Interviewer: What surface does the binder cover on this BON domain-containing protein from Sphingobacteriaceae?

Designer: Mainly a face of strands with exposed hydrophobic side chains, plus nearby loops carrying charged and aromatic groups. The structures and binding effects are all model predictions, and experiments might show otherwise.

Interviewer: The target sequence is: MGLFDQVNKAVVNQQQQNNYGDVLKKAGINIPNLWVQDVDGTLTIAGTVPDMQTAEKAVAALKSQPGVVNVFNLLEMEDLTSKNIKMKVITQSSNLNIRKGPGTDYEIVGKAKHESQVQLIKKMYNDWYYVRTEDGVEGFSSANYLQGI

The starting minibinder, 92 residues long, is: DIFKKIFELAEKAKSKEEFMKSFAKYYDEVSKKIPLSKEEKIKIFATVYTDVQKKFGVDEKTQNFLSELFVLALKVPGENLSKKYEEWLKKQ

In silico complex, binder last:
């Protein structure tokens, strides 16, 4: 039984979902698997959003509410695997590093060839994308070297 | 009983930094022994955040970093959160 099922069974957590869900809807933001915890104005938000901009707007909308001290963002970006989105490696001449984590300080686990295509799996914070290369390597790569086809 | 331990770490800590360091170390230990679900990770990180905020207050940089640690916990198996936190502290 998952966290969102547990929330649906807890009366207090159900009220928090409804109240903050309405705040987000008024701001034009719909998160169908929304999970929100409010402990004396300390909020935690989880769920799935299409992009980082939506996540930022959701956090800002919650921060603007009376009594909210802080908002802890655990929102995830949408998994894009089923959309089969391809991106071209637009490095000048080198192969693009595929890393274990979203940053240049993470171990390289593979490379995407210059001018090859990768499949976009998920957009991450800080301009890193989670991708799958033509030869099946999965990992994080800088969005700066990827272009939508 | 992970949550009981987190509570004890928060009660014993004399600073936000001490709590965060002890939590990251504890999480590294637990994640090697126990496969944690996404839902359990969300609850763990929510608990850590609320405990830190309640006792010490949390600035924007620290809460953004906790969010990044959560992403690492979800997507990077075996990532050493304690090492990552120490590296982040040096940059502050």
């Amino acid at each position: 039984m998952g966290l969102f099922d547990q929330v649906n069974k807890a009366v207090v957590n159900q009220q928090q979902q409804n109240n903050y869900g309405d705040v987000l809807k008024k701001a034009g933001i719909n998160i169908p698997n929304l999970w929100v915890q409010d402990v004396d104005g300390t909020l935690t938000i989880a769920g799935t959003v299409p992009d980082m901009q939506t996540a930022e707007k959701a956090v800002a909308a919650l921060k603007s509410q009376p009594g909210v001290v802080n908002v802890f963002n655990l929102l995830e970006m949408e998994d894009l695997t089923s959309k089969n989105i391809k991106m071209k490696v637009i490095t000048q001449s080198s192969n693009l590093n595929i890393r274990k984590g979203p940053g240049t300080d993470y171990e390289i686990v593979g490379k995407a060839k210059h001018e090859s295509q990768v499949q976009l799996i998920k957009k991450m914070y800080n301009d890193w994308y989670y991708v799958r290369t033509e030869d099946g390597v999965e990992g994080f790569s800088s969005a700066n070297y990827l272009q939508g086809i | 009983d992970i949550f009981k331990k987190i509570f004890e770490l928060a009660e014993k800590a004399k600073s936000k930094e001490e709590f965060m360091k002890s939590f990251a170390k504890y999480y590294d230990e637990v994640s090697k022994k126990i496969p944690l679900s996404k839902e359990e990770k969300i609850k763990i990180f929510a608990t850590v955040y609320t405990d830190v905020q309640k006792k010490f207050g949390v600035d924007e940089k620290t809460q953004n970093f906790l969010s990044e640690l959560f992403v690492l916990a979800l997507k990077v198996p075996g990532e050493n959160l304690s090492k990552k936190y120490e590296e982040w502290l040096k940059k502050q």

Mutations are always in the binder. What about phenylalanine in place of Ala46, with aspartate in place of Phe70?

Designer: Ala46, in helix 3, sits against the target's Trp35 and Thr44, and Phe70, in helix 4, against its Leu74. The pair is predicted to be severely deleterious, leaving no reliable pose. The ring may crowd a tight spot, or the charge may spoil a hydrophobic contact.

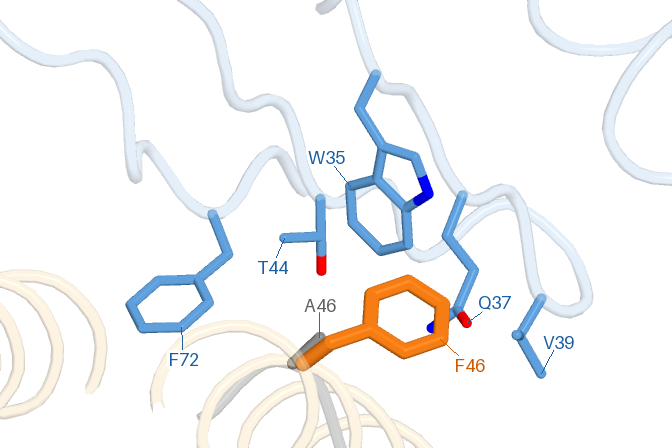
Phenylalanine in place of Ala46, overlaid on the earlier pose near target Trp35 and Thr44, with the old side chain gray, the new one orange and target residues blue. Dashes in these pictures mark polar contacts in a single prediction; some don't hold up in repeat predictions, and the text doesn't count them.

Interviewer: And histidine in place of Asp51, with leucine in place of Val71?

Designer: Asp51, in helix 3, has no stable partner, while Val71, in helix 4, grazes the target's Met124 and Tyr125. The modelled interaction gets much stronger, making this mutant the running best. His51 meets the target's Leu3, and Leu71 reaches its Glu76. Both plausibly add packing, though their contributions can't be separated.

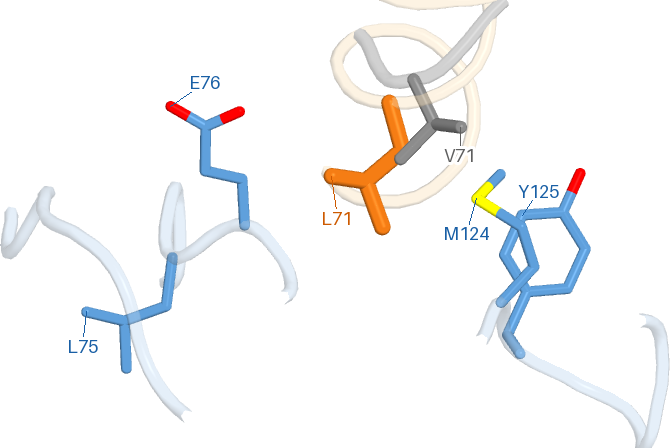
Leucine in place of Val71, near target Glu76, Met124 and Tyr125.

Interviewer: How about glutamate in place of Val76 and arginine in place of Glu79?

Designer: These loop residues rest on the target's Phe140 and Tyr106, respectively. The mutant is predicted to diminish binding. Neither replacement finds a lasting contact. Binder Leu72 also leaves target Pro102, and binder Lys84 loses its salt bridge to target Asp105, suggesting this whole edge loosens.

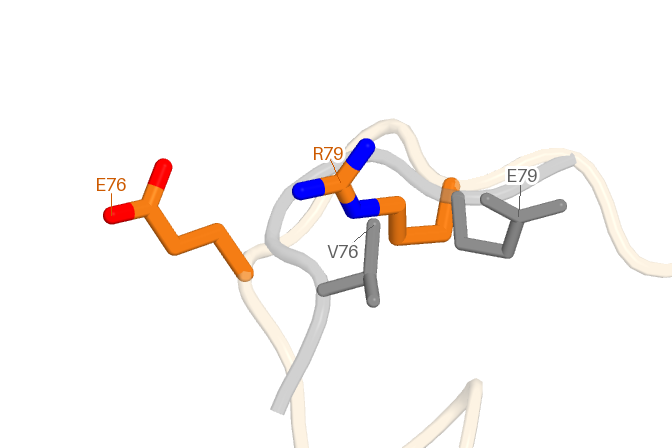
Glutamate in place of Val76 and arginine in place of Glu79, with the old binder overlaid on the new pose and no target residue near enough to draw.

Interviewer: What happens with alanine in place of Pro77 and tyrosine in place of Glu87?

Designer: Pro77, in the same loop, brushes the target's Lys100, and Glu87, in helix 5, lies near its like-charged Asp105. Predicted binding falls sharply, with no dependable pose. The contacts don't explain this, although proline's rigidity may help shape the loop.

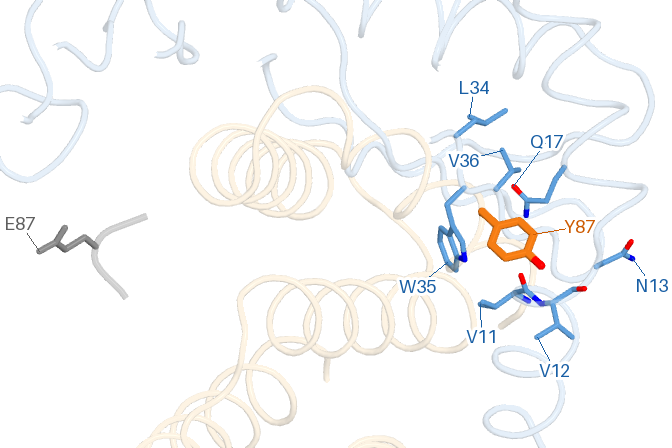
Tyrosine in place of Glu87, overlaid on the earlier pose, with target Val11, Val12, Leu34 and Trp35.

Interviewer: Consider arginine in place of Phe45, with phenylalanine in place of Leu71.

Designer: Phe45, in helix 3, touches the target's Leu74, and Leu71 its Glu76. The modelled interaction gets far weaker, and the placement becomes uncertain. Arginine may bring charge into hydrophobic surroundings, or the new ring may not fit.

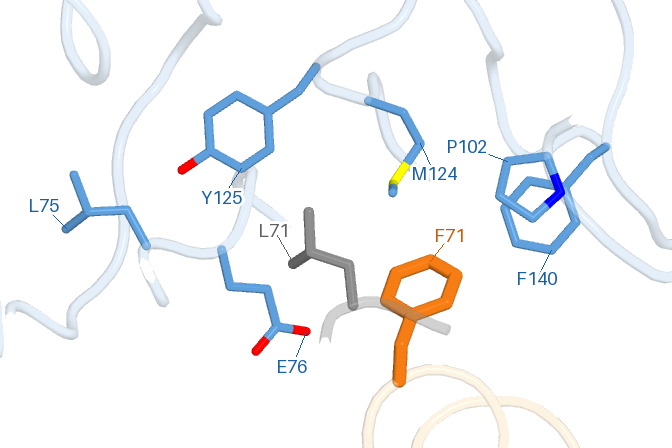
Phenylalanine in place of Leu71, near target Leu75, Glu76, Met124 and Tyr125.

Interviewer: What of asparagine in place of Gln63 and histidine in place of Ser67?

Designer: Both lie in helix 4. Gln63 hydrogen-bonds to the target's Asn70 and Val71 backbone and leans on its Phe72, while Ser67 bonds to its Asn73 backbone. The change is predicted to be neutral, so it isn't kept. Asn63 preserves the glutamine's contacts, and His67 bonds to the target's Asn73 and Leu75 backbone. However, binder Tyr49 loses its bond to target Asn70, so gains and losses may cancel.

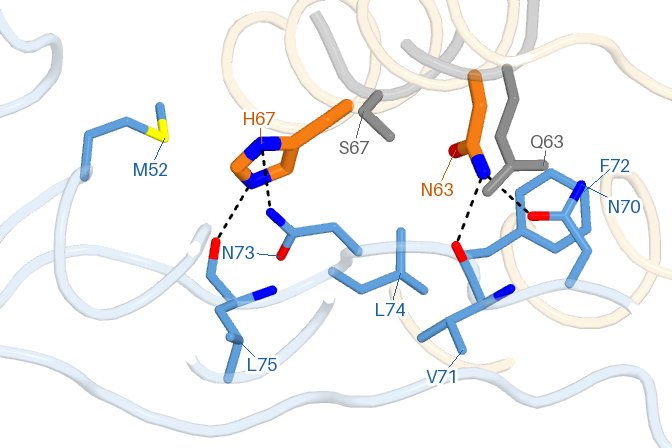
Asparagine in place of Gln63 and histidine in place of Ser67, along target Asn70 to Leu75.

Interviewer: Suppose there is isoleucine in place of Leu71 and glycine in place of Val76?

Designer: Leu71 lies against the target's Glu76, and Val76 against its Phe140. This mutant is predicted to diminish binding greatly. Ile71 only skims its partner, Gly76 holds nothing, and binder Leu72 again leaves target Pro102. Isoleucine's branching near the backbone and glycine's flexibility could each cost packing.

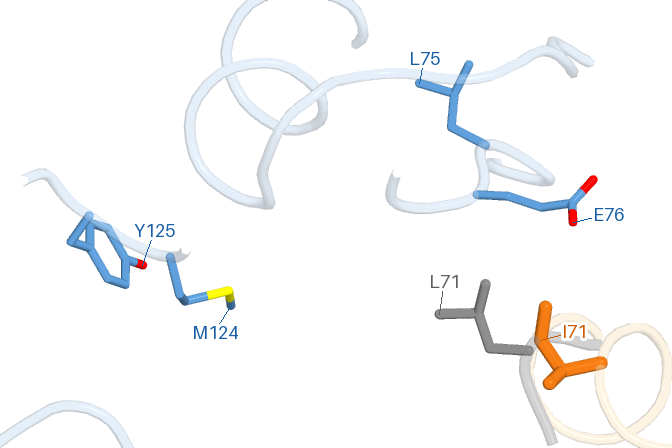
Isoleucine in place of Leu71, near target Glu76, Met124 and Tyr125.

Interviewer: And isoleucine in place of Phe3, with leucine in place of Ile42?

Designer: Phe3, in helix 1, meets the target's Phe4, and Ile42, in helix 3, covers its Trp35 and Ala46. The modelled interaction gets much weaker. Ile3 hardly reaches its partner. Leu42 keeps its contacts and adds target Leu74, but binder Phe45 loses that residue. Lost aromatic packing or a shifted fit could be responsible.

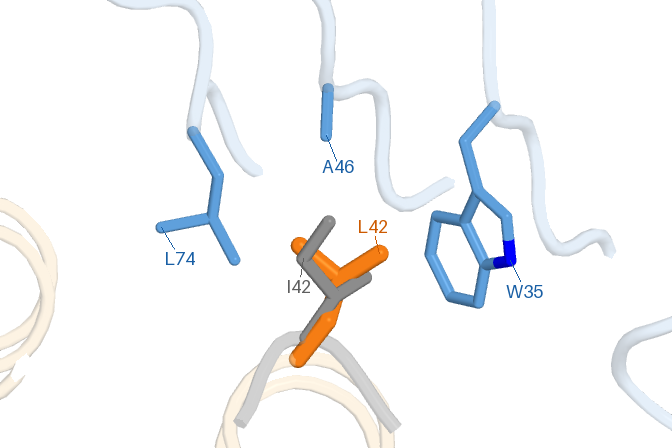
Leucine in place of Ile42, beside target Trp35, Ala46 and Leu74.

Interviewer: What comes of histidine in place of Lys54 and alanine in place of Val76?

Designer: Lys54, in helix 3, forms a salt bridge with the target's Asp40, and Val76 touches its Phe140. The pair is predicted to be deleterious. His54 trades the bridge for hydrogen bonds to the target's Thr42 and Val39 backbone. Ala76 loses contact, and binder Leu72 slips off target Pro102. That slip accompanies every replacement of Val76, suggesting the valine anchors this region.

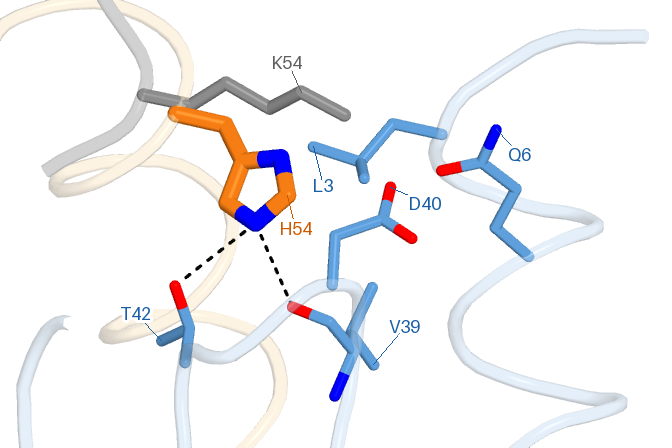
Histidine in place of Lys54, near target Leu3, Val39, Asp40 and Thr42.

Interviewer: How does glutamate in place of Lys75 fare, with lysine in place of Glu87?

Designer: Both old residues face like charges: Lys75, in helix 4, is near the target's Lys122, and Glu87 near its Asp105. The mutant is predicted to boost binding and becomes the running best. Lys87 forms a salt bridge with that aspartate. Glu75 touches the target's Met124 and hydrogen-bonds to its Met77 backbone, though it sits near the target's negative Glu76. Better charge matching is the likely reason, but neither mutation is isolated.

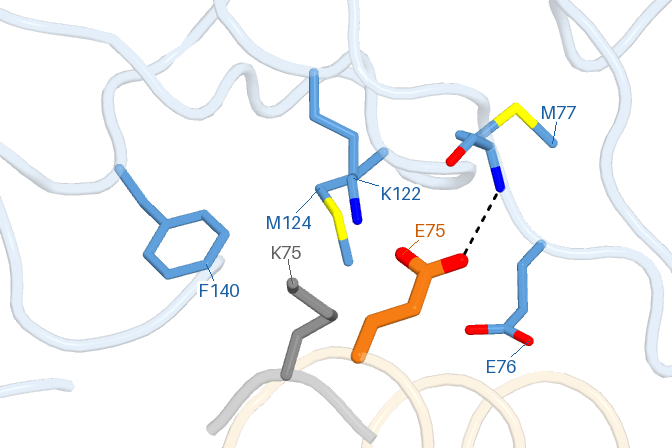
Glutamate in place of Lys75, near target Glu76, Met77, Lys122 and Met124.

Interviewer: What about valine in place of Phe7 and aspartate in place of Glu68?

Designer: Phe7, in helix 1, contacts the target's Phe4, and Glu68, in helix 4, its Tyr125. Predicted binding stays about level, and the running best stands. Val7 loses its contact, while Asp68 keeps the tyrosine and adds a hydrogen bond involving backbone. The effects may be small or may offset each other.

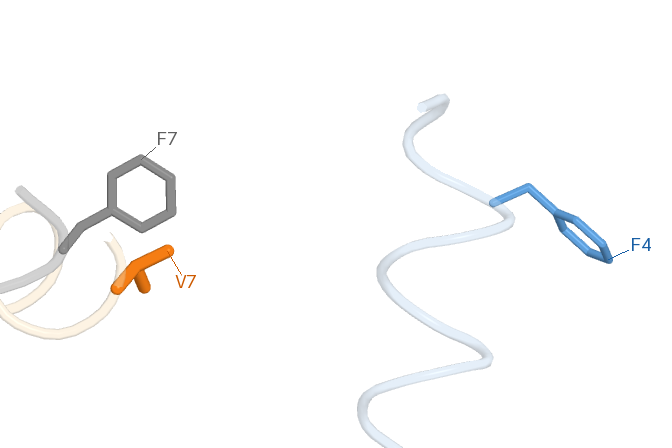
Valine in place of Phe7, with target Phe4.

Interviewer: And leucine in place of Ile6, with methionine in place of Glu68?

Designer: Ile6, in helix 1, also touches the target's Phe4, and Glu68 rests on its Tyr125. This is predicted to be neutral and isn't carried forward. Leu6 loses its partner, while Met68 stays on the tyrosine, which apparently doesn't need an acidic neighbor.

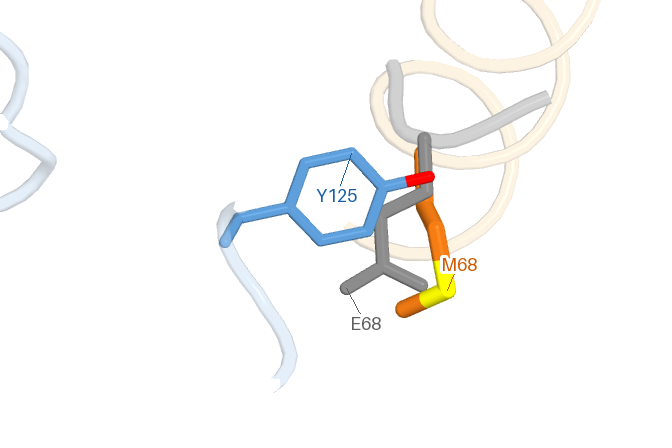
Methionine in place of Glu68, with target Tyr125.

Interviewer: Take lysine in place of Phe45 and leucine in place of Gln63.

Designer: Phe45 now only brushes the target's Phe72 and Leu74, while Gln63 bonds to its Asn70 and Val71 backbone. The mutant is predicted to be strongly deleterious, with no trustworthy pose. Leucine cannot make those hydrogen bonds, which asparagine preserves. Both mutants with a positive charge at binder position 45 fare badly, so that ring might also support the binder's fold.

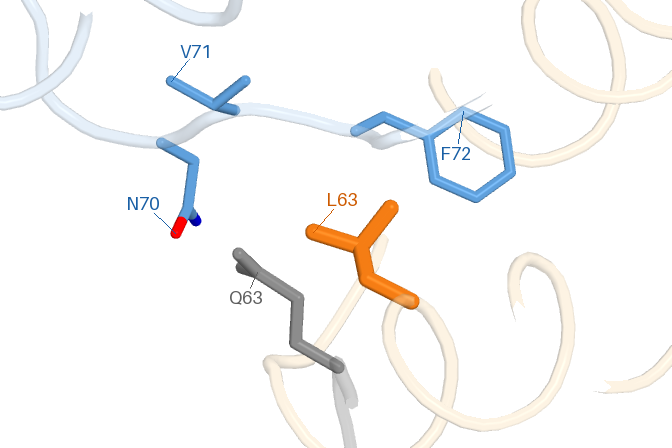
Leucine in place of Gln63, near target Asn70, Val71 and Phe72.

Interviewer: What does leucine in place of Ile42 do alongside alanine in place of Leu71?

Designer: Ile42 covers the target's Trp35 and Ala46, and Leu71 now spans its Leu74 and Glu76. The modelled interaction gets weaker. Leu42 again adds target Leu74, while Ala71 only grazes the surface, and binder Gln63 leaves target Phe72. Alanine is probably too short, but Leu42 appears only in weakened mutants and may contribute.

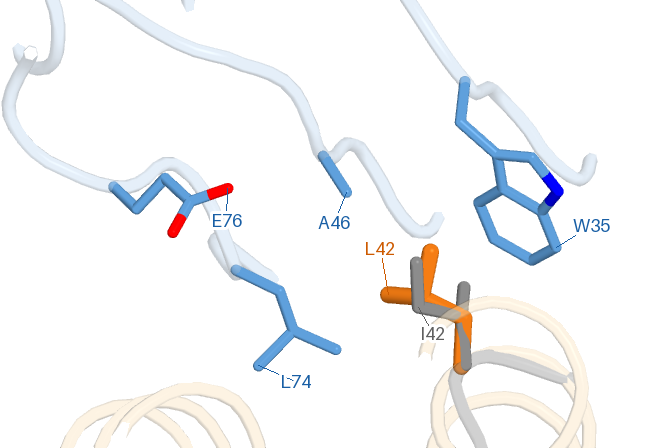
Leucine in place of Ile42, with target Trp35, Ala46, Leu74 and Glu76.

Interviewer: How about arginine in place of Lys38 and aspartate in place of Glu75?

Designer: Lys38, in helix 3, forms a salt bridge with the target's Glu76, and Glu75 contacts its Glu76, Met124 and Met77 backbone. Predicted binding is essentially unchanged, so the running best stays. Arg38 keeps the bridge, and Asp75 exchanges the backbone bond for a salt bridge to target Lys122. Charge seems to matter more than length here.

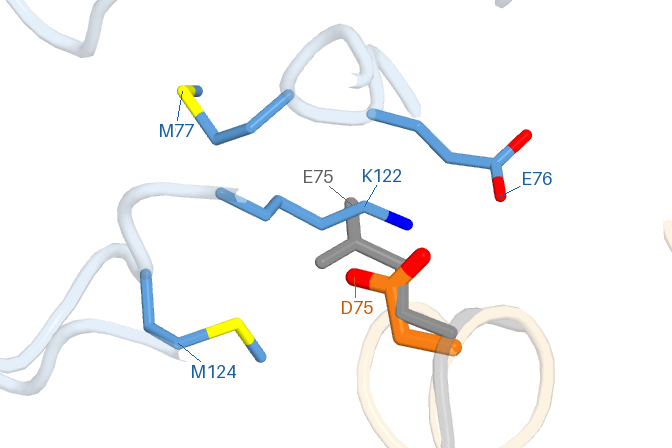
Aspartate in place of Glu75, near target Glu76, Met77, Lys122 and Met124.

Interviewer: And lysine in place of Tyr49, with serine in place of Leu66?

Designer: Tyr49, in helix 3, lies on the target's Thr42 and Phe72 and hydrogen-bonds to its Asn70. Leu66, in helix 4, shares that phenylalanine. The pair is predicted to diminish binding drastically, and no credible pose emerges. Charged and small polar side chains probably make poor cover for the target's ring.

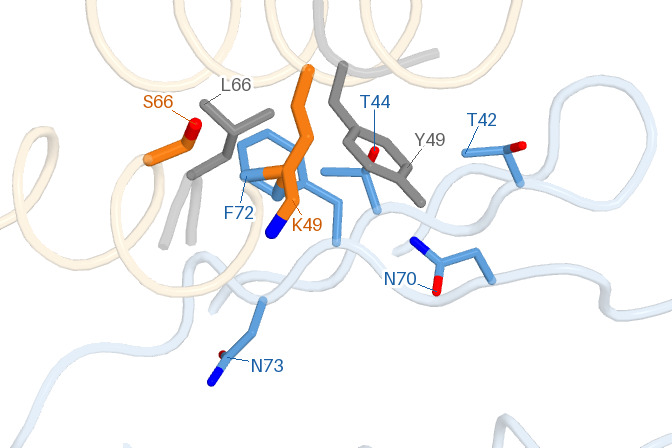
Lysine in place of Tyr49 and serine in place of Leu66, near target Thr42, Asn70 and Phe72.

Interviewer: What about tyrosine in place of Glu68 and asparagine in place of Glu79?

Designer: Glu68 touches the target's Tyr125, and Glu79 both rests on and hydrogen-bonds to its Tyr106. The modelled interaction holds roughly steady, and the mutant isn't kept. Tyr68 merely brushes target Asn126, while Asn79 retains the hydrogen bond. Binder position 68 looks permissive.

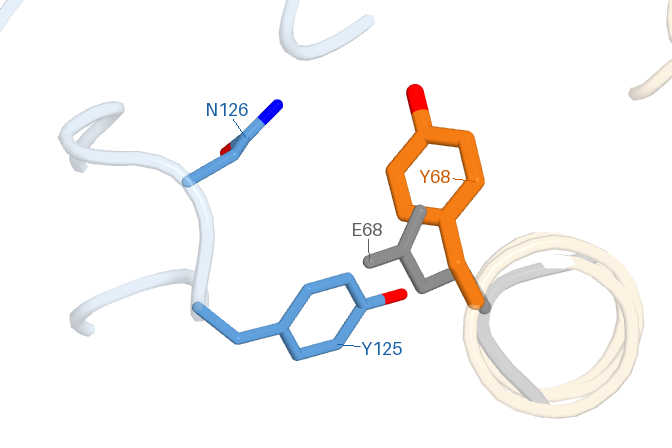
Tyrosine in place of Glu68, near target Tyr125 and Asn126.

Interviewer: Which design is best overall?

Designer: The one with histidine in place of Asp51, leucine in place of Val71, glutamate in place of Lys75 and lysine in place of Glu87. It is predicted to bind far better than the start, with a confidently modelled interface.

Its sequence is: DIFKKIFELAEKAKSKEEFMKSFAKYYDEVSKKIPLSKEEKIKIFATVYTHVQKKFGVDEKTQNFLSELFLLALEVPGENLSKKYEKWLKKQ

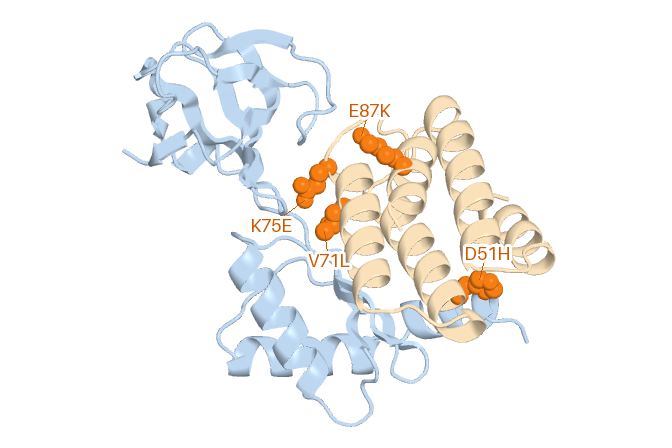
The final complex, with the target pale blue, the binder pale orange and side chains that differ from the start as orange spheres.

Interviewer: So what does this target want from a binder?

Designer: The mutations come in pairs, so individual preferences are inferences. The predictions favor hydrophobic cover for the target's Trp35, Phe72 and Leu74, supplied by binder Ile42, a small Ala46, Tyr49, Leu66, Phe70 and Leu71. They favor an amide at binder position 63 for the target's Asn70 and Val71 backbone, and binder Val76 against target Phe140.

Around that center, they favor positive binder residues at 38, 54 and 87, facing the target's Glu76, Asp40 and Asp105, and an acid at 75 near its Lys122. Binder His51 belongs to the largest predicted gain, though it has no steady contact in the final model, and position 68 tolerates varied side chains.

The predictions disfavor charge at binder positions 45, 49 and 70, bulk at 46, and replacing the binder's Phe3, Leu71, Val76 or Pro77.